# Side-chain changes in a minibinder for a bacterial nucleotidyltransferase domain protein

A lone tyrosine stands among the arginines and hydrophobic side chains of this site on the target, a bacterial nucleotidyltransferase domain-containing protein.

Target sequence: MIDQKTLDDIIRRVVDAVQPEKIILFGSAARDGLHVANDIDLLVIRDGRTLELMRSIYRNLQGVGAAVDAVVVSPQDVERFGDSHALVIKPALREGRVVYESDRSLTTGSKNSYDQVRRTAP

Starting design, a helical minibinder of 90 residues: MFFFDLAYKVKSENKKRIKETKDKKEKERLKKEFIEMLEDNIEITKEDIEALKEIIREAKGKNRELYKVLLKDFKKYLKWLKKLKKEVKN

Predicted starting complex, target first:
């Protein structure tokens, strides 16, 4: 059983390590809920040398209270291979839920709308 | 696996293109360019192997076995790149 505080800690550590564009939670935690999950499966979308980024993530996850599988893919890999392979990309896109997205991953057009939305929000 | 499948094919085709080039000056230019690219690829693959080794040591999830299989494929690719570089130099 994994609680939300542990997931939040995992997400924070990944963000601190590699400043990703997006993190998608998938696998049993996403399908069946954190309460039945034995591990956390993350797809981390980040441009760069993916294996070096993965190494940085795993270093920063030392001591966290859960088993974590984190796989880094570039945005180009998501575009090219989202539907094509038995890699983690296809299950993450089909069954996962976004648990982190940076402001810089939004399109340029969204940036103009973001300022107007903030002015009108409660 | 699938990343290296394309890489094997493209590099094998480039070796064939160089062998079939008749202009001596162009052939030597293509060989030099290919050898430099192979040297870059060898170094990057070595770095990836070291990263994978550390990931395998640190990983606590079920993907650890997948990373071991991936490491084996990277080592095979490195060996192939070194052999290809030697063949192109000859």

All structures and shifts in affinity here come from a model's prediction of the interface, not from measurement. Each design is made from the running best, initially the starting design, and compared with it.

## Ala51Asp and Ala59Trp

Binder Ala51, in helix 2, rests against target Leu51 and Arg55, while loop residue Ala59 meets target Tyr58. What happens when both alanines grow?

Result: Predicted affinity falls sharply, and the start remains the running best. The model cannot place this binder reliably, so contacts cannot show which change is responsible.

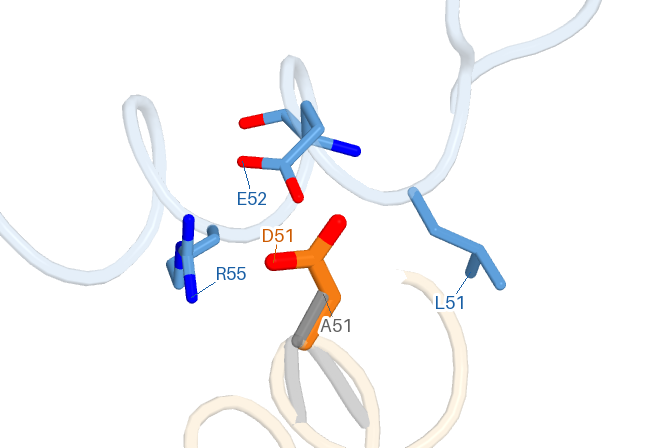
Ala51Asp laid onto the earlier pose, with the old side chain gray, the new one orange, and target Leu51, Glu52 and Arg55 blue. In every panel, a dashed line is a polar contact in that particular model; the discussion ignores those that don't recur across predictions.

## Phe3Asp

Phe3, in the binder's opening loop, has no consistent target partner. Does an acid do better?

Result: Predicted affinity rises, making this the running best. The binder shifts position, and Asp3 forms a salt bridge with target Arg80, which probably tethers the loop.

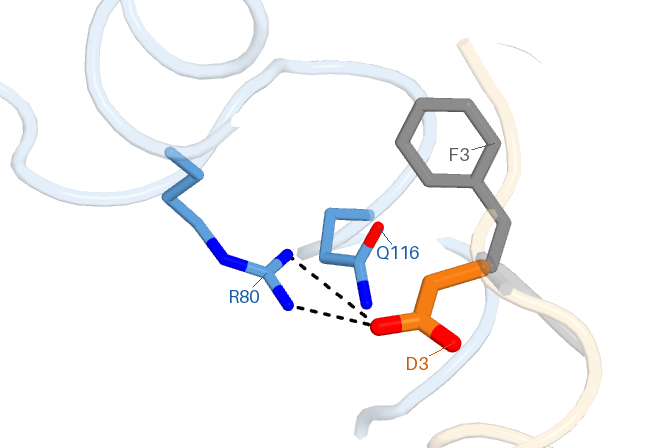
Phe3Asp with target Arg80 and Gln116, the old binder laid onto the new pose.

## Tyr77Phe

Tyr77, in helix 3, grazes target Arg119. Does its hydroxyl matter?

Result: Predicted affinity holds steady, and the change is dropped. Phe77 has no lasting contact. Binder Val10, Lys11 and Phe34 gain contacts with the target's tail, to no evident benefit.

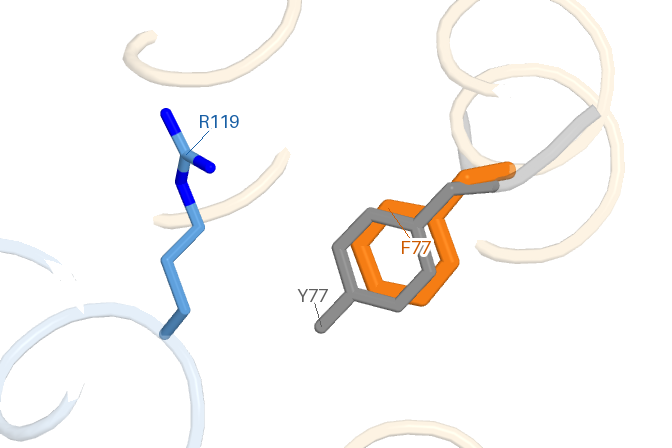
Tyr77Phe beside target Arg119.

## Leu52Ser

Leu52, in helix 2, only brushes target Leu51. Can a small polar residue replace it?

Result: Predicted affinity falls steeply, so leucine stays. Serine keeps the faint contact, but binder Tyr67 loses its hydrogen bond to target Tyr58. Leucine may support the binder's own core, holding the interface helices in place.

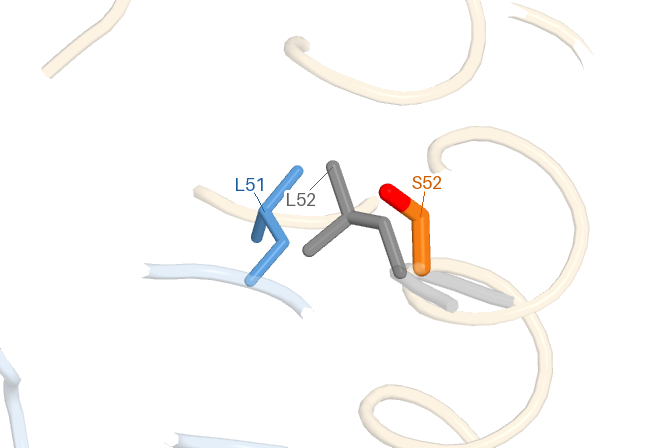
Leu52Ser beside target Leu51.

## Ile44Tyr

Ile44, in helix 2, lies against target Arg118. What does an aromatic ring do here?

Result: With predicted affinity about level, the running best stands. Tyr44 leans on target Arg49 instead and makes a backbone hydrogen bond with it, apparently an even trade.

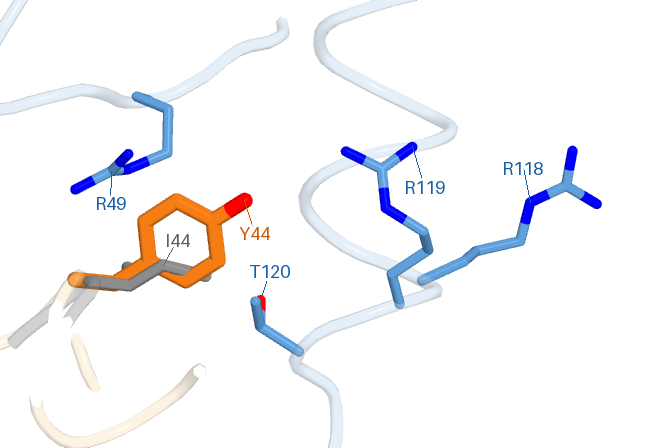
Ile44Tyr with target Arg49, Arg118, Arg119 and Thr120.

## Leu52Pro

Binder Leu52 makes only glancing contact with target Leu51. How does proline fare in its place?

Result: There is a large fall in predicted affinity, and the change is discarded. No dependable pose emerges. Like serine, proline probably removes leucine's core packing, and it may also distort helix 2.

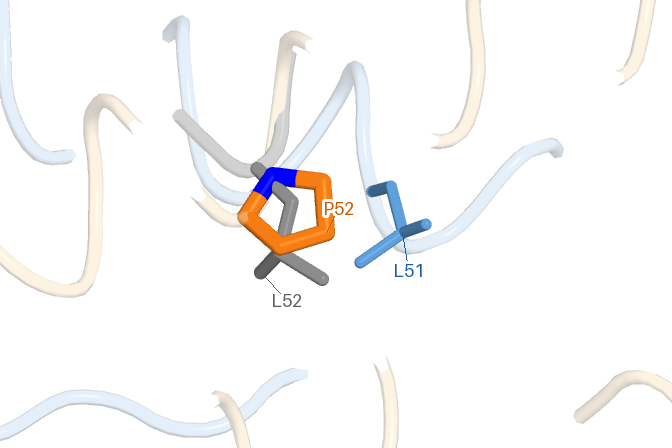
Leu52Pro beside target Leu51.

## Met37Phe and Ala59Ser

Met37, in helix 2, skims target Ala121 and Pro122, and loop residue Ala59 now just reaches target Tyr58. What follows from changing both?

Result: Predicted affinity rises, and both changes carry forward. Phe37 lies along the target's tail from Arg119 to Pro122, Ser59 lightly meets target Tyr58 and Asp69, and binder Ile44 gains contact with target Arg119. The ring plausibly gives the tail a broad surface to rest on, but neither change is tested alone.

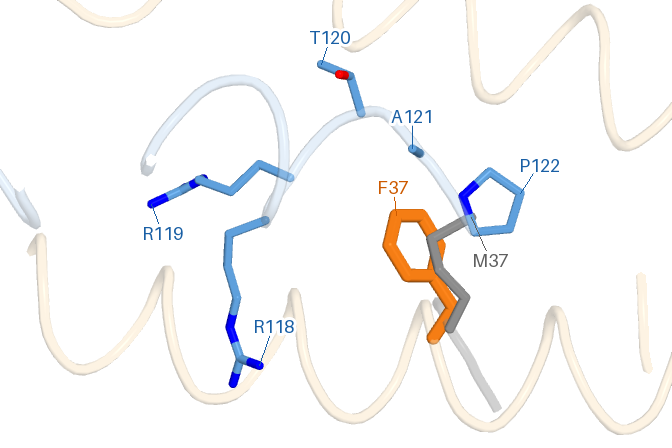
Met37Phe with target Arg118, Arg119, Thr120, Ala121 and Pro122.

## Glu58Leu

Glu58, ending helix 2, touches target Tyr58 and hydrogen-bonds to target Gln62. Is a hydrophobic side chain worth that bond?

Result: This design becomes the running best as predicted affinity rises. Leu58 nestles against target Tyr58, Arg59 and Gln62. Binder Tyr67 gains packing against target Tyr58, although Ile44 leaves target Arg119. Covering the target's ring with nonpolar surface probably outweighs the lost bond.

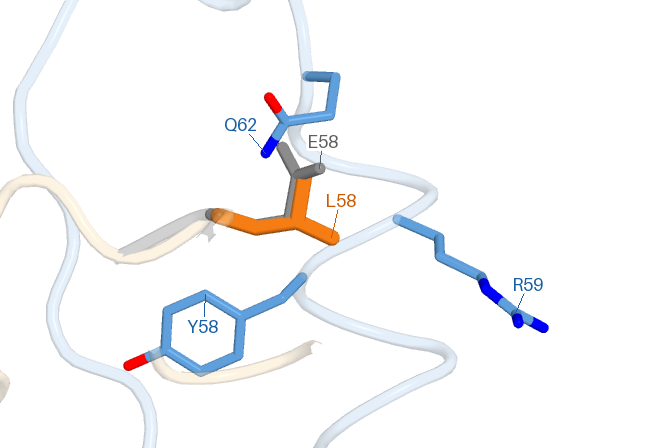
Glu58Leu with target Tyr58, Arg59 and Gln62.

## Asp48Phe

Asp48, in helix 2, forms salt bridges with target Arg49 and Arg119 and touches target Leu51. Does a hydrophobic residue suit this spot?

Result: Predicted affinity falls, so aspartate stays. Phe48 keeps only the leucine contact, and binder Met1, Phe2 and Asp3 lose partners too. The acid seems to organize the neighboring arginines in a way a ring cannot.

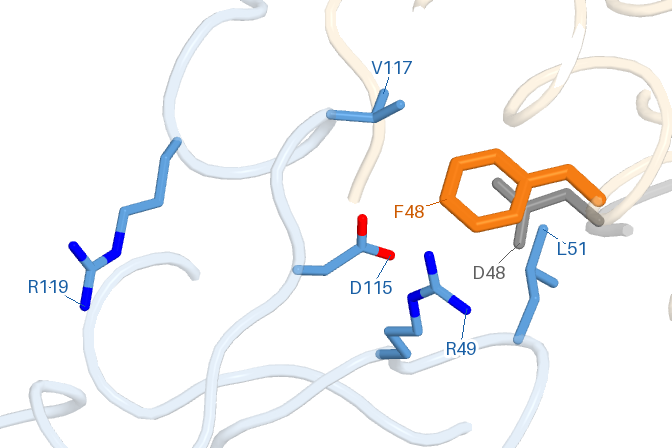
Asp48Phe with target Arg49, Leu51, Asp115, Val117 and Arg119.

## Lys11Thr and Glu50Lys

Lys11, in helix 1, hydrogen-bonds to the backbone of target Arg119, while Glu50, in helix 2, grazes target Arg55. What comes of removing one charge and reversing the other?

Result: Predicted affinity hardly moves, and neither change is kept. Thr11 loses contact, Lys50 still grazes target Arg55, and binder Phe2 and Leu6 lose packing against the tail. These contacts appear peripheral.

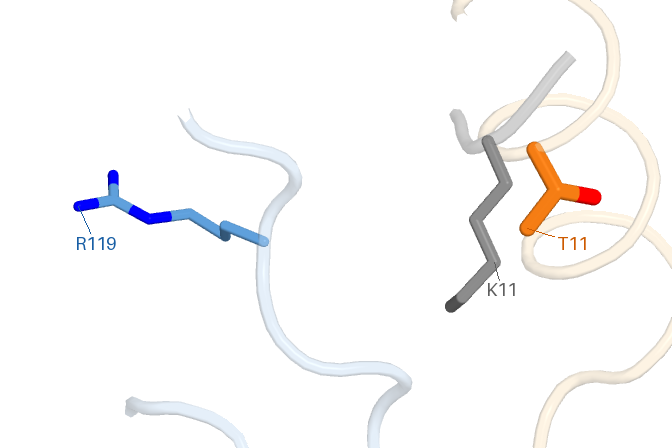
Lys11Thr beside target Arg119.

## Lys11Gln

Binder Lys11 again starts out bonded to the backbone of target Arg119. What does glutamine alone do?

Result: The running best stands, with predicted affinity much the same. Gln11 finds no regular partner, which suggests, as threonine does, that the bond is dispensable.

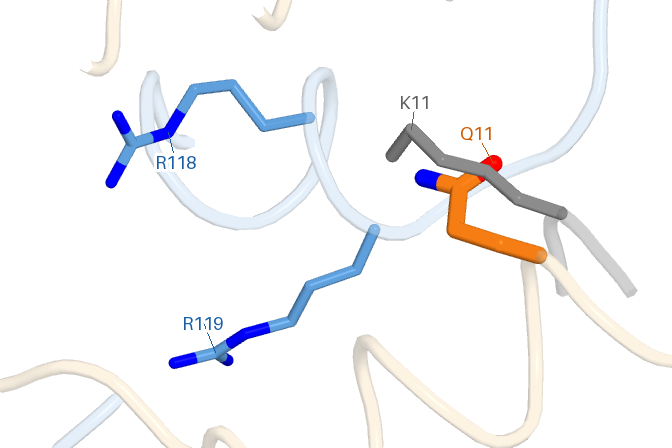
Lys11Gln with target Arg118 and Arg119.

## Ile55Gln

Ile55, in helix 2, sits among target Leu51, Met54, Arg55 and Tyr58. Can a polar side chain of similar size serve?

Result: Predicted affinity falls a long way, and isoleucine stays. The model finds no trustworthy arrangement for the complex. An amide would probably give up water in this largely nonpolar patch without gaining hydrogen bonds in return.

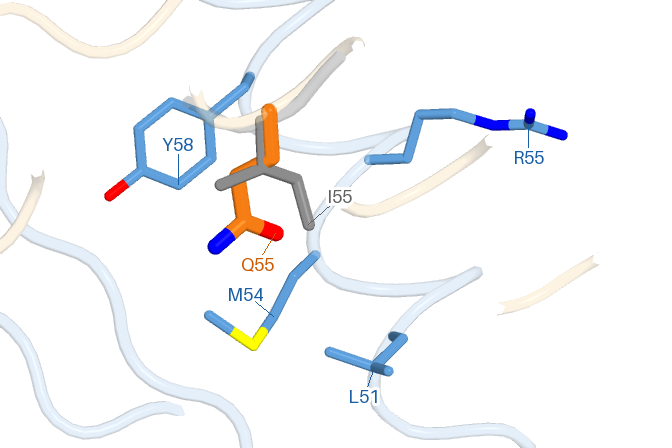
Ile55Gln with target Leu51, Met54, Arg55 and Tyr58.

## Ile44Asp and Tyr67Phe

Binder Ile44 touches target Arg118. Tyr67, in helix 3, contacts target Met54, Tyr58 and Val71, hydrogen-bonding to that tyrosine and to the backbone of target Ala70. What if an acid arrives and the hydroxyl goes?

Result: Predicted affinity is essentially unchanged, and the pair is set aside. Asp44 forms salt bridges with target Arg49 and Arg118, while binder Asp40 loses its bridge to the latter. Phe67 retains only target Met54 and Val71. Gains and losses may cancel, or both may be small.

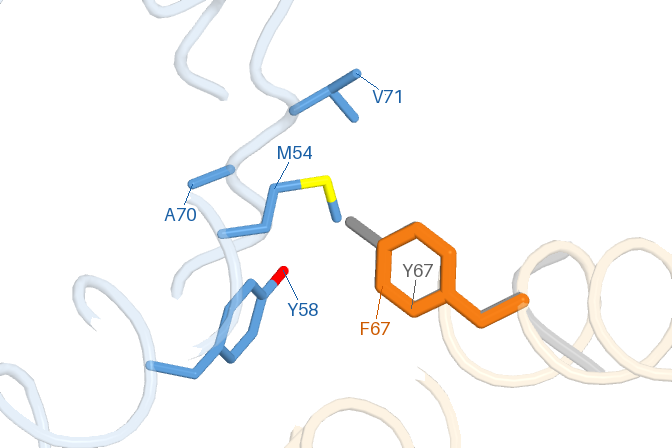
Tyr67Phe with target Met54, Tyr58, Ala70 and Val71.

## Lys62Asn

Lys62, early in helix 3, shares a backbone hydrogen bond with target Asp69. Does its side chain matter?

Result: Little happens to predicted affinity, and lysine remains. Asn62 adds a hydrogen bond to target Asp39, while binder Leu6 and Thr45 lose tail contacts. The backbone bond survives, which may explain the tolerance.

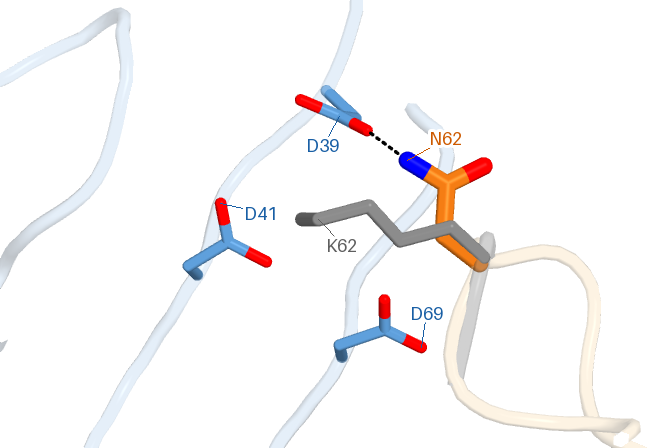
Lys62Asn with target Asp39, Asp41 and Asp69.

## Ala51Asp

Binder Ala51 still rests against target Leu51 and Arg55. How does aspartate fare without Ala59Trp?

Result: Predicted affinity stays level, and alanine is retained. Asp51 adds salt bridges to target Arg49 and Arg55, perhaps offset by losses that include binder Asp3's bridge to target Arg80. This points to Trp59 as the likelier cause of the earlier fall, though the surrounding design now differs.

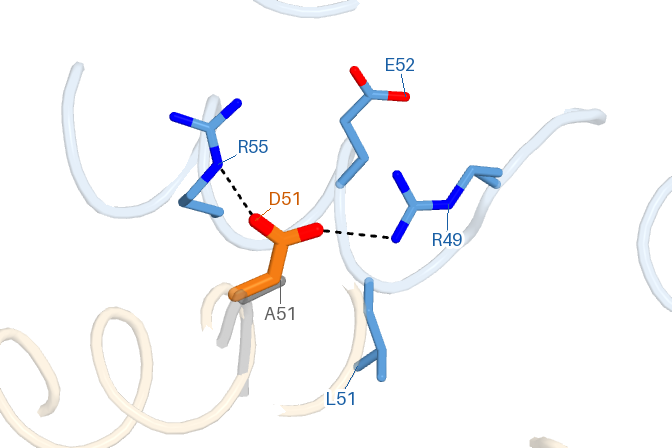
Ala51Asp with target Arg49, Leu51, Glu52 and Arg55.

## Met1Glu

Met1, in the binder's opening loop, has a backbone hydrogen bond with target Asp77. Does another acid help this loop?

Result: No real shift in predicted affinity follows, and methionine stays. Glu1 only skims target Asp77 and nearby hydrophobic residues, and binder Leu6 and Thr45 lose tail contacts. Unlike Asp3, this acid finds no positive partner, which may be why it adds nothing.

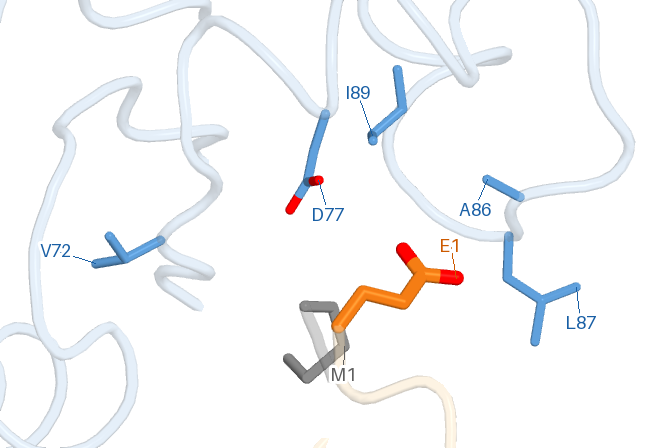
Met1Glu with target Val72, Asp77, Ala86, Leu87 and Ile89.

## The overall best design

The best design carries Phe3Asp, Met37Phe, Glu58Leu and Ala59Ser, and its predicted affinity is far above that of the start.

Its sequence: MFDFDLAYKVKSENKKRIKETKDKKEKERLKKEFIEFLEDNIEITKEDIEALKEIIRLSKGKNRELYKVLLKDFKKYLKWLKKLKKEVKN

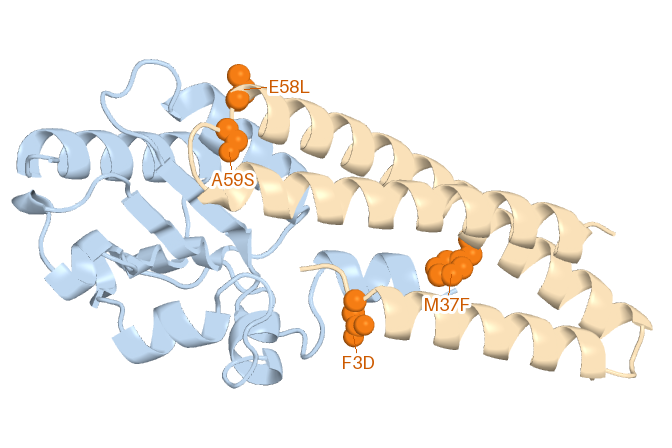
The whole final complex, with the target pale blue, the binder pale orange, and side chains that differ from the start as orange spheres.

## What this target wants from a binder

The predictions favor a hydrophobic center: binder Ile55 against target Leu51, Met54 and Tyr58, with binder Leu58 alongside and Leu52 probably bracing the fold behind. Around it they favor acids that reach target arginines, especially binder Asp48 for Arg49 and Arg119, and binder Asp3 for Arg80. An aromatic residue at binder position 37, facing the target's tail, is favored at least when paired with Ser59.

Binder positions 1, 11, 44, 62 and 77 tolerate the changes tried, and extra salt bridges do not automatically raise predicted affinity. The predictions argue against a polar residue at binder position 55, serine or proline at 52, a hydrophobic ring in place of the acid at 48 and, less certainly, a bulky residue at 59.